User: The target is a nitrilase-related carbon-nitrogen hydrolase from Neisseriaceae.

Target sequence: MDKIRVAAVQMVSGVSPETNVAAMKRLVARAAEQGADWVLLPEYWVLMGANDTGKLALAEPLGGGRFQTALSETAKECGVVLFGGTVPLQSPEAGKVMNTLLVYGCDGVRTGLYHKMHLFGFSGLGERYAEADTIRAGREVPHLSAEGMPVAAGICYDVRFPEFFRRQLPFDVLMLPGGGGGGGGGGGGGGGG

Starting binder: VVTVIPDDEDDRIVILDVNDDAADDDDVDVEVDDDDFDDDDARTVRIRDDDGELWFEIAVLRR

Model: All structures and outcomes here are computational predictions, with no experimental measurement behind them.

User: What happens with serine in place of the binder's Asp7 and isoleucine in place of its Arg63?

Model: Asp7, in a loop, forms salt bridges with the target's Arg26 and Arg30 and touches Leu27; Arg63 grazes target Pro170, Phe171 and Asp172. The variant is inferior to the start by the score. Ser7 retains only a hydrogen bond to Arg30, and binder Pro6 loses its own. Lost charge pairing may be responsible, though Ile63 could contribute.

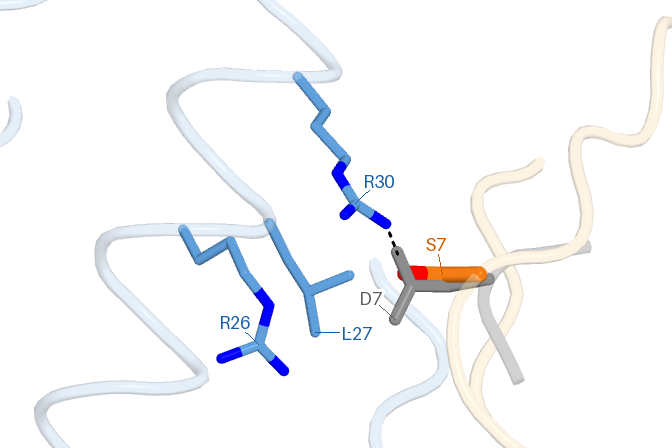
Serine in place of Asp7 near target Arg26, Leu27 and Arg30, with the old side chain gray, the new orange and target residues blue. Throughout, dashed lines are the polar contacts of just the one model drawn; some don't hold up in repeat predictions, and the text doesn't count them.

User: And alanine in place of Asp10, with threonine in place of Ile58?

Model: Asp10 touches the target's Val12, while Ile58, on a strand, rests against target Leu40 and Met175. By the score, this is far inferior, and no reliable pose emerges. Smaller, polar threonine may suit that hydrophobic patch poorly, but neither replacement is tested alone.

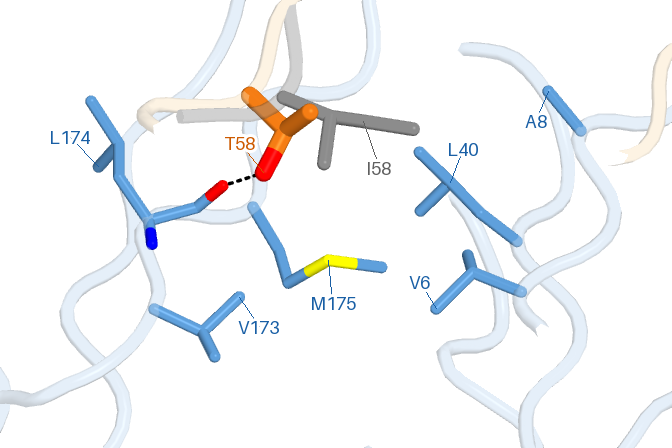
Threonine in place of Ile58, near target Leu40 and Met175.

User: What about aspartate in place of Phe37 and leucine in place of Trp55?

Model: Phe37 has no consistent target contact, whereas Trp55 spreads across target Gln10, Met11, Val12, Pro42, Gly180 and Gly181. The pair is inferior by the score, its placement uncertain. Leucine probably cannot cover the same surface, though aspartate might also unsettle the binder.

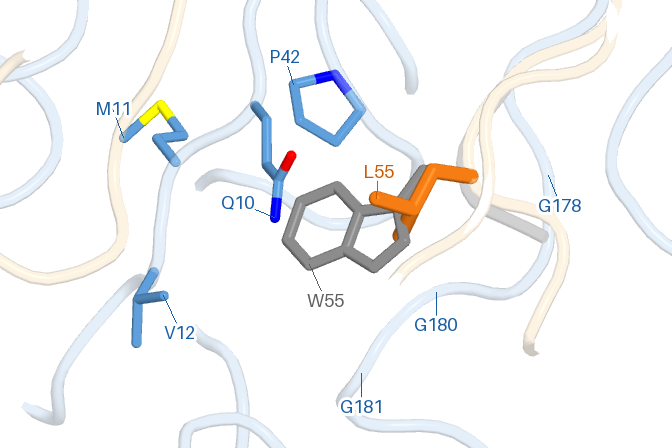
Leucine in place of Trp55, near target Gln10, Met11, Val12 and Pro42.

User: Suppose we put tyrosine in place of Arg12 and leucine in place of Phe56.

Model: Arg12 hydrogen-bonds to the target's Gln10, and Phe56 nestles among target Ala8, Val9, Gln10, Leu40, Leu41 and Pro42. The result is far inferior by the score, without a dependable pose. Leucine may underfill that largely nonpolar site, although losing arginine could matter too.

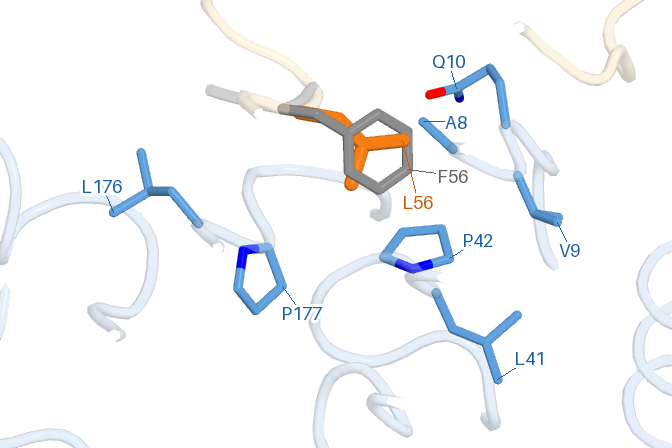
Leucine in place of Phe56, near target Ala8, Val9, Leu41 and Pro42.

User: How about asparagine in place of Asp7 and methionine in place of Phe56?

Model: These alter the partner of the target's arginines and the ring beside its Leu40 and Pro42. This variant is also far inferior by the score, and cannot be placed reliably. Both Phe56 replacements suggest a need for the ring, but Asn7 also removes a charge.

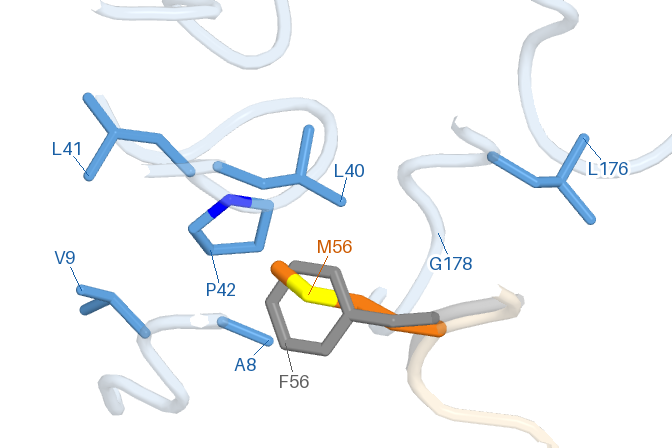
Methionine in place of Phe56, near target Leu40, Leu41 and Pro42.

User: What of tyrosine in place of Phe37 and glutamate in place of Arg48?

Model: Phe37 lacks a regular target partner, and Arg48 just brushes the target's Gln10. The score rates the variant inferior. Neither new residue engages the target, yet binder Leu54 and Trp55 lose hydrogen bonds to target Gly180. Any effect seems indirect.

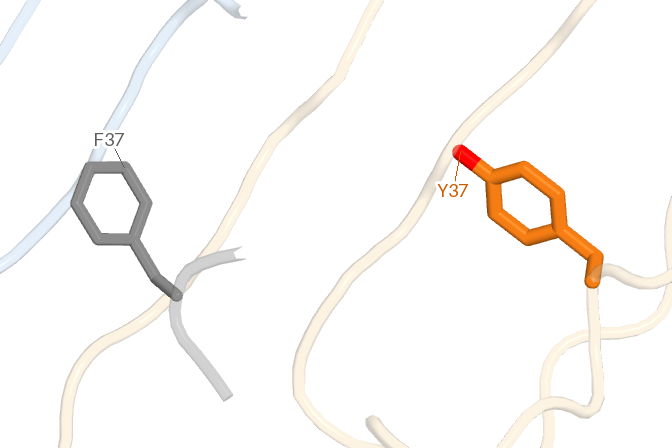
Tyrosine in place of Phe37, with the old binder overlaid on the new pose and no target residue near enough to draw.

User: And phenylalanine in place of Asp7, with valine in place of Ile47?

Model: Asp7 pairs with the target's arginines; Ile47 skims target Ala8 and Gln10. It comes out inferior by the score. Phe7 lies against target Arg26, Leu27 and Arg30 without salt bridges, and hydrogen bonds to Arg30 and Gly180 disappear. With the serine and asparagine variants, this suggests that negative charge helps here.

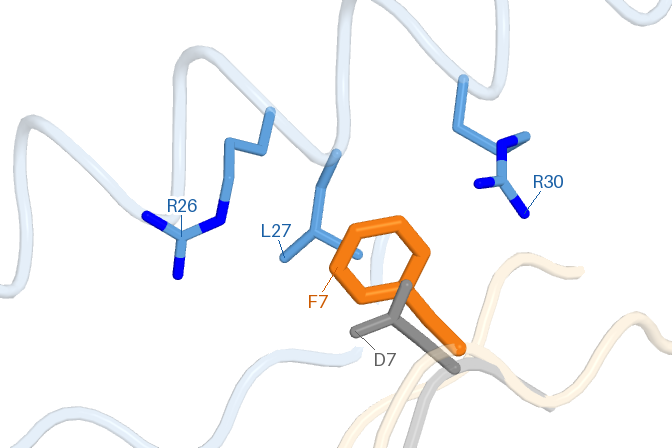
Phenylalanine in place of Asp7, near target Arg26, Leu27 and Arg30.

User: What does valine in place of Ile5 do, with isoleucine in place of Val18?

Model: Ile5 touches the target's Gln34, and Val18 pairs backbones with target Ile4. The score is essentially unchanged, so the start remains the incumbent. Val5 keeps its contact and Ile18 additionally reaches target Val6 and Val173, while binder Trp55 loses its Gly180 hydrogen bond. These conservative replacements appear tolerated.

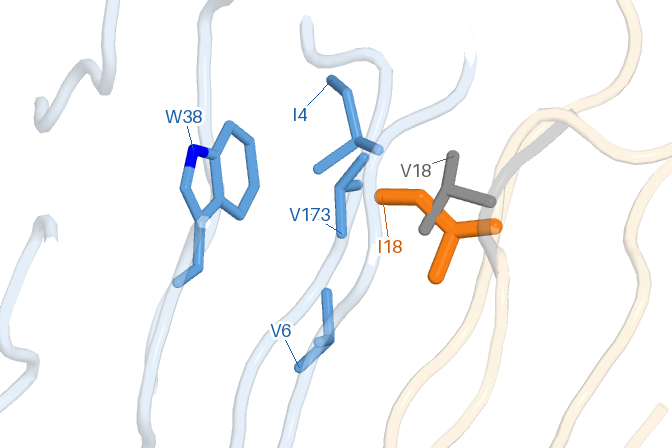
Isoleucine in place of Val18, near target Ile4, Val6 and Val173.

User: How do phenylalanine in place of Leu16 and isoleucine in place of Ala23 fare?

Model: Leu16 bonds to the target's Val6 through its backbone; Ala23, in a loop, has no lasting target contact. Superior by the score, this becomes the incumbent, carrying both replacements forward. Phe16 adds side-chain contact with Val6, and binder Phe37 now meets target Arg166 and Leu169. Better hydrophobic coverage is plausible, though Ile23, still without a partner, may help indirectly.

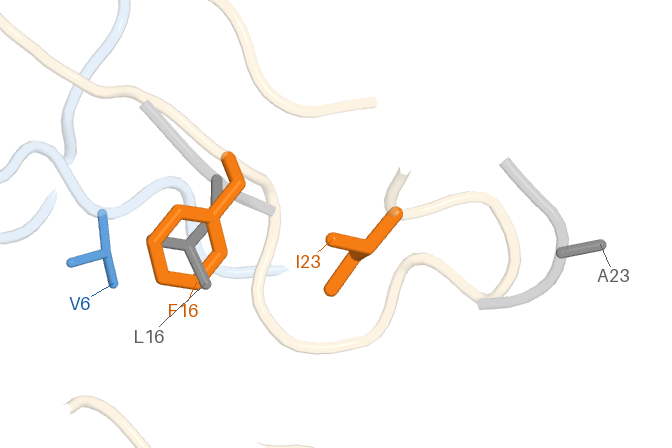
Phenylalanine in place of Leu16 and isoleucine in place of Ala23, with target Val6.

User: What about aspartate in place of Val14 and leucine in place of Val18?

Model: Their backbones pair with the target's Ala8 and Ile4 respectively, and Val18 also touches target Val6. This is inferior to the incumbent by the score. Leu18 reaches target Trp38 and Val173, but Asp14 gains no salt bridge and binder Pro6 loses its bond to target Arg30. An unpartnered charge may be costly in this arrangement.

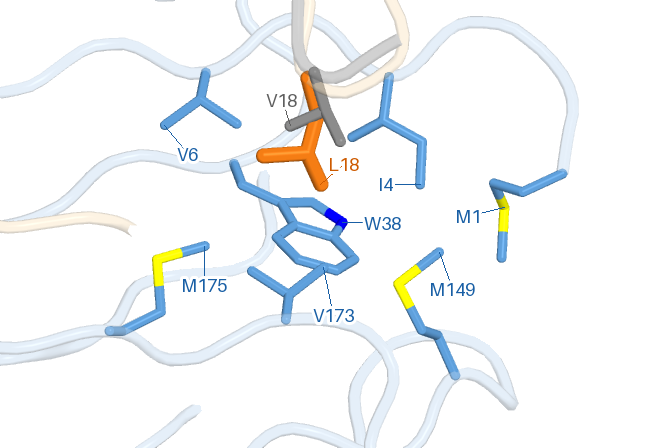
Leucine in place of Val18, near target Ile4, Val6, Trp38 and Val173.

User: And phenylalanine in place of Ile15, with glutamine in place of Arg46?

Model: Ile15 sits against the target's Arg5, Ala7 and Gln34; Arg46 has no stable target contact. By the score, the variant is far inferior. Phe15 adds target Ala31, while binder Val18 loses target Val6. The ring may crowd the target's helix, but the contacts hardly explain so large a drop.

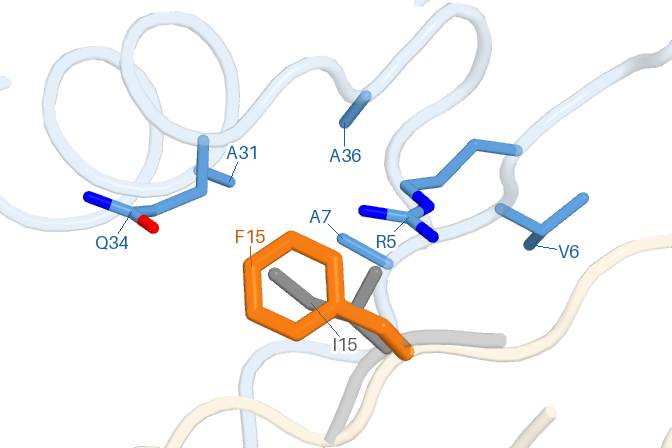
Phenylalanine in place of Ile15, near target Arg5, Ala7, Ala31 and Gln34.

User: What happens with lysine in place of Arg12 and leucine in place of Arg48?

Model: Arg12 bonds to the target's Gln10 through backbone and side chain, and Arg48 only grazes it. The combination is inferior by the score. Lys12 keeps the backbone bond but loses the other, and binder Asp8 loses a salt bridge to target Arg26. Lysine may not reproduce arginine's bonding geometry, though Leu48 shares the suspicion.

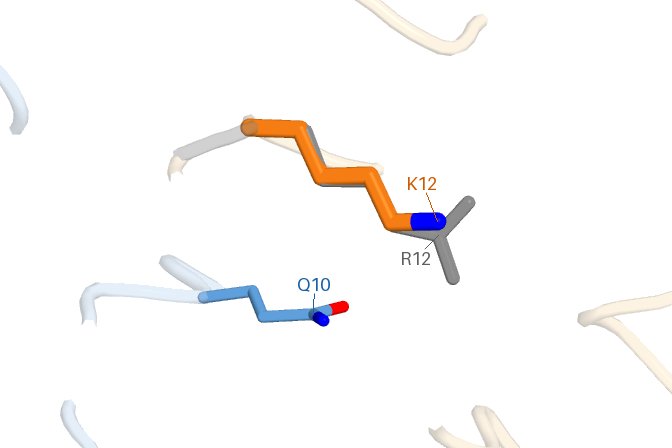
Lysine in place of Arg12, beside target Gln10.

User: Suppose aspartate goes in place of Val14 and leucine in place of Asp17.

Model: Val14 pairs with the target's Ala8, while Asp17 forms salt bridges with target Lys3 and Arg5. The variant is superior by the score, and both replacements join the incumbent. The binding arrangement changes: Asp14 pairs with target Ile4 and Val6 and forms a salt bridge with Arg5, Leu17 touches Ala8, and binder Asp7 switches to Lys3. The strand apparently now runs parallel to the target's, rather than antiparallel. That may explain why Asp14 fares better here, where it finds a charged partner.

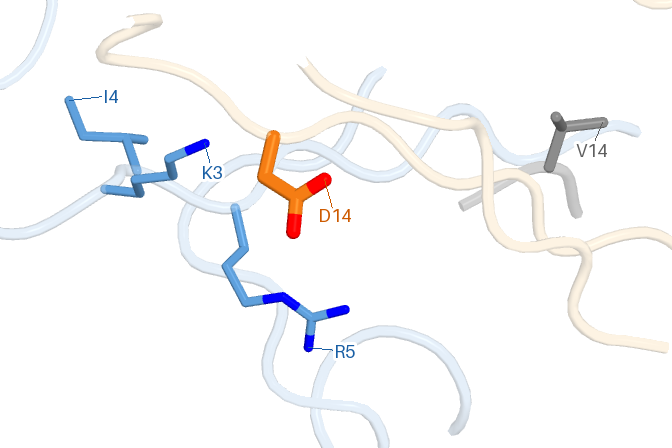
Aspartate in place of Val14 near target Lys3, Ile4 and Arg5, with the old binder overlaid on the new pose.

User: What of glutamate in place of Val4 and leucine in place of Val18?

Model: Val4 has no persistent target contact; Val18 now pairs with the target's Ala8 and Gln10 and touches its Arg30 and Ala31. The variant is about level by the score, and the incumbent stays. Glu4 forms a salt bridge with target Arg5 and Leu18 reaches Leu27, while binder Trp55 loses target Met11. Gains and losses may cancel.

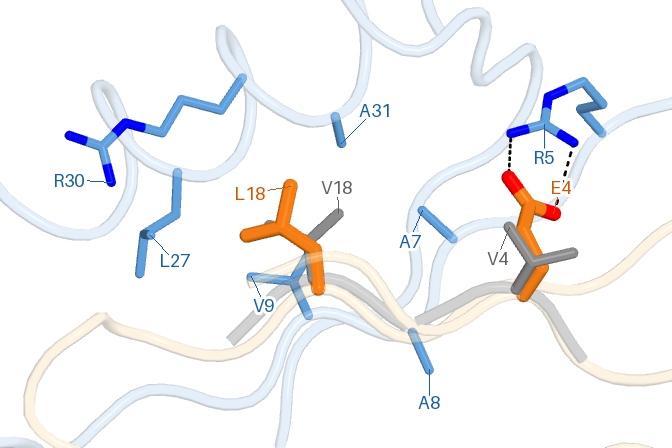
Leucine in place of Val18 and glutamate in place of Val4, near target Arg5, Leu27, Arg30 and Ala31.

User: And tyrosine in place of Arg48, with leucine in place of Glu57?

Model: Arg48 now has no regular target partner, and Glu57 pairs with the target's Leu176. The score finds this inferior. Both positions keep their contact patterns, but binder Phe37 loses target Phe165, Arg166 and Leu169, which may account for the decline.

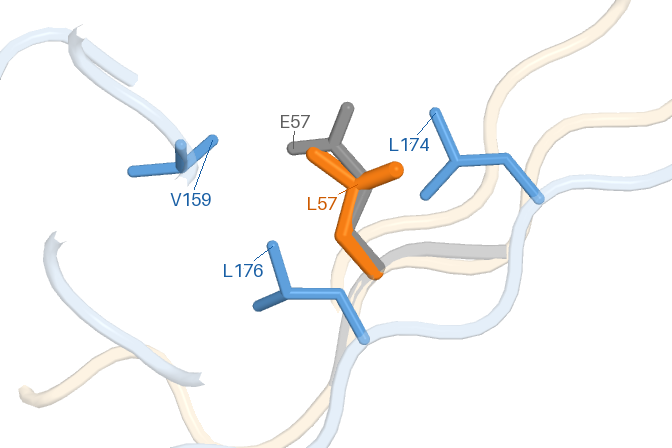
Leucine in place of Glu57, near target Val159, Leu174 and Leu176.

User: How about leucine in place of Val18 and isoleucine in place of Ala59?

Model: Val18 rests against the target's Arg30 and Ala31, and Ala59 pairs backbones with target Leu174. The score barely moves, leaving the incumbent in place. Leu18 adds target Leu27 and Ile59 leans on Leu174, while binder Phe37 loses target Arg166. Extra bulk seems tolerated without benefit.

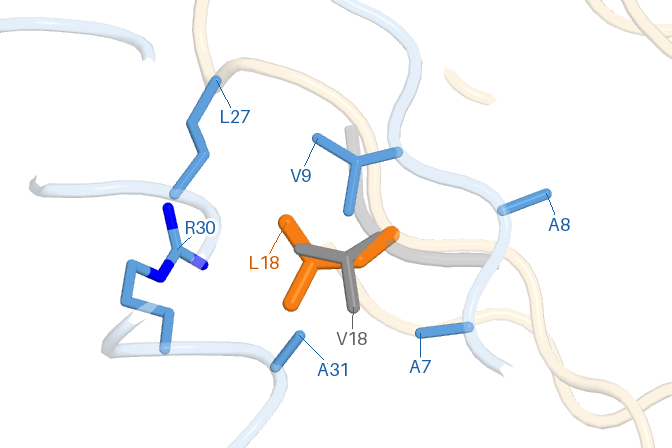
Leucine in place of Val18, near target Leu27, Arg30 and Ala31.

User: Which design is best overall?

Model: The one carrying Asp14, Phe16, Leu17 and Ile23, which is far superior to the start by the score and has a confidently predicted interface.

Final binder: VVTVIPDDEDDRIDIFLVNDDAIDDDDVDVEVDDDDFDDDDARTVRIRDDDGELWFEIAVLRR

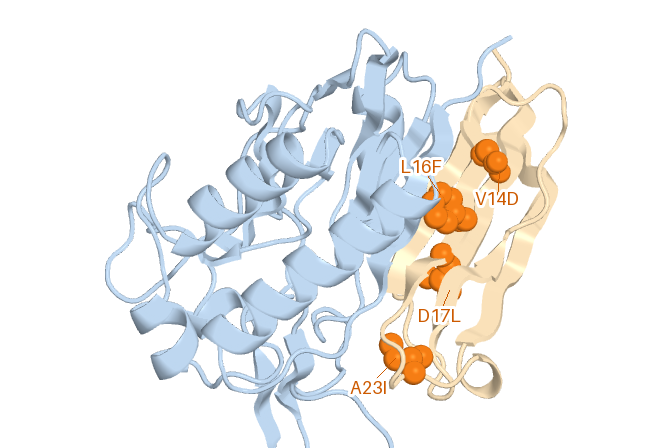
The final complex, with the target pale blue, the binder pale orange and side chains differing from the start as orange spheres.

User: What does this target want from a binder?

Model: The predictions favor backbone pairing along the target's Ile4 to Gln10 and Asp172 to Gly179. Along the first stretch, they favor binder Asp14 beside target Arg5, aromatic Phe16 against Val6 and Ala7, and a modest hydrophobic residue at binder position 18. Acidic Asp7 and Asp21 complement target Lys3 and Arg30, while Arg12 meets target Asp172.

Along the second, they favor large aromatics at binder positions 55 and 56, around target Gln10 and Pro42, and hydrophobic Ile58 against Leu40 and Met175. Binder Phe37 covers target Phe165 and Leu169.

They discourage shrinking those hydrophobic anchors, removing paired charges without a substitute, replacing Arg48 and, at least in the earlier arrangement, enlarging Ile15. Since replacements come in pairs, each preference is an inference, and added contacts alone do not ensure stronger predicted binding.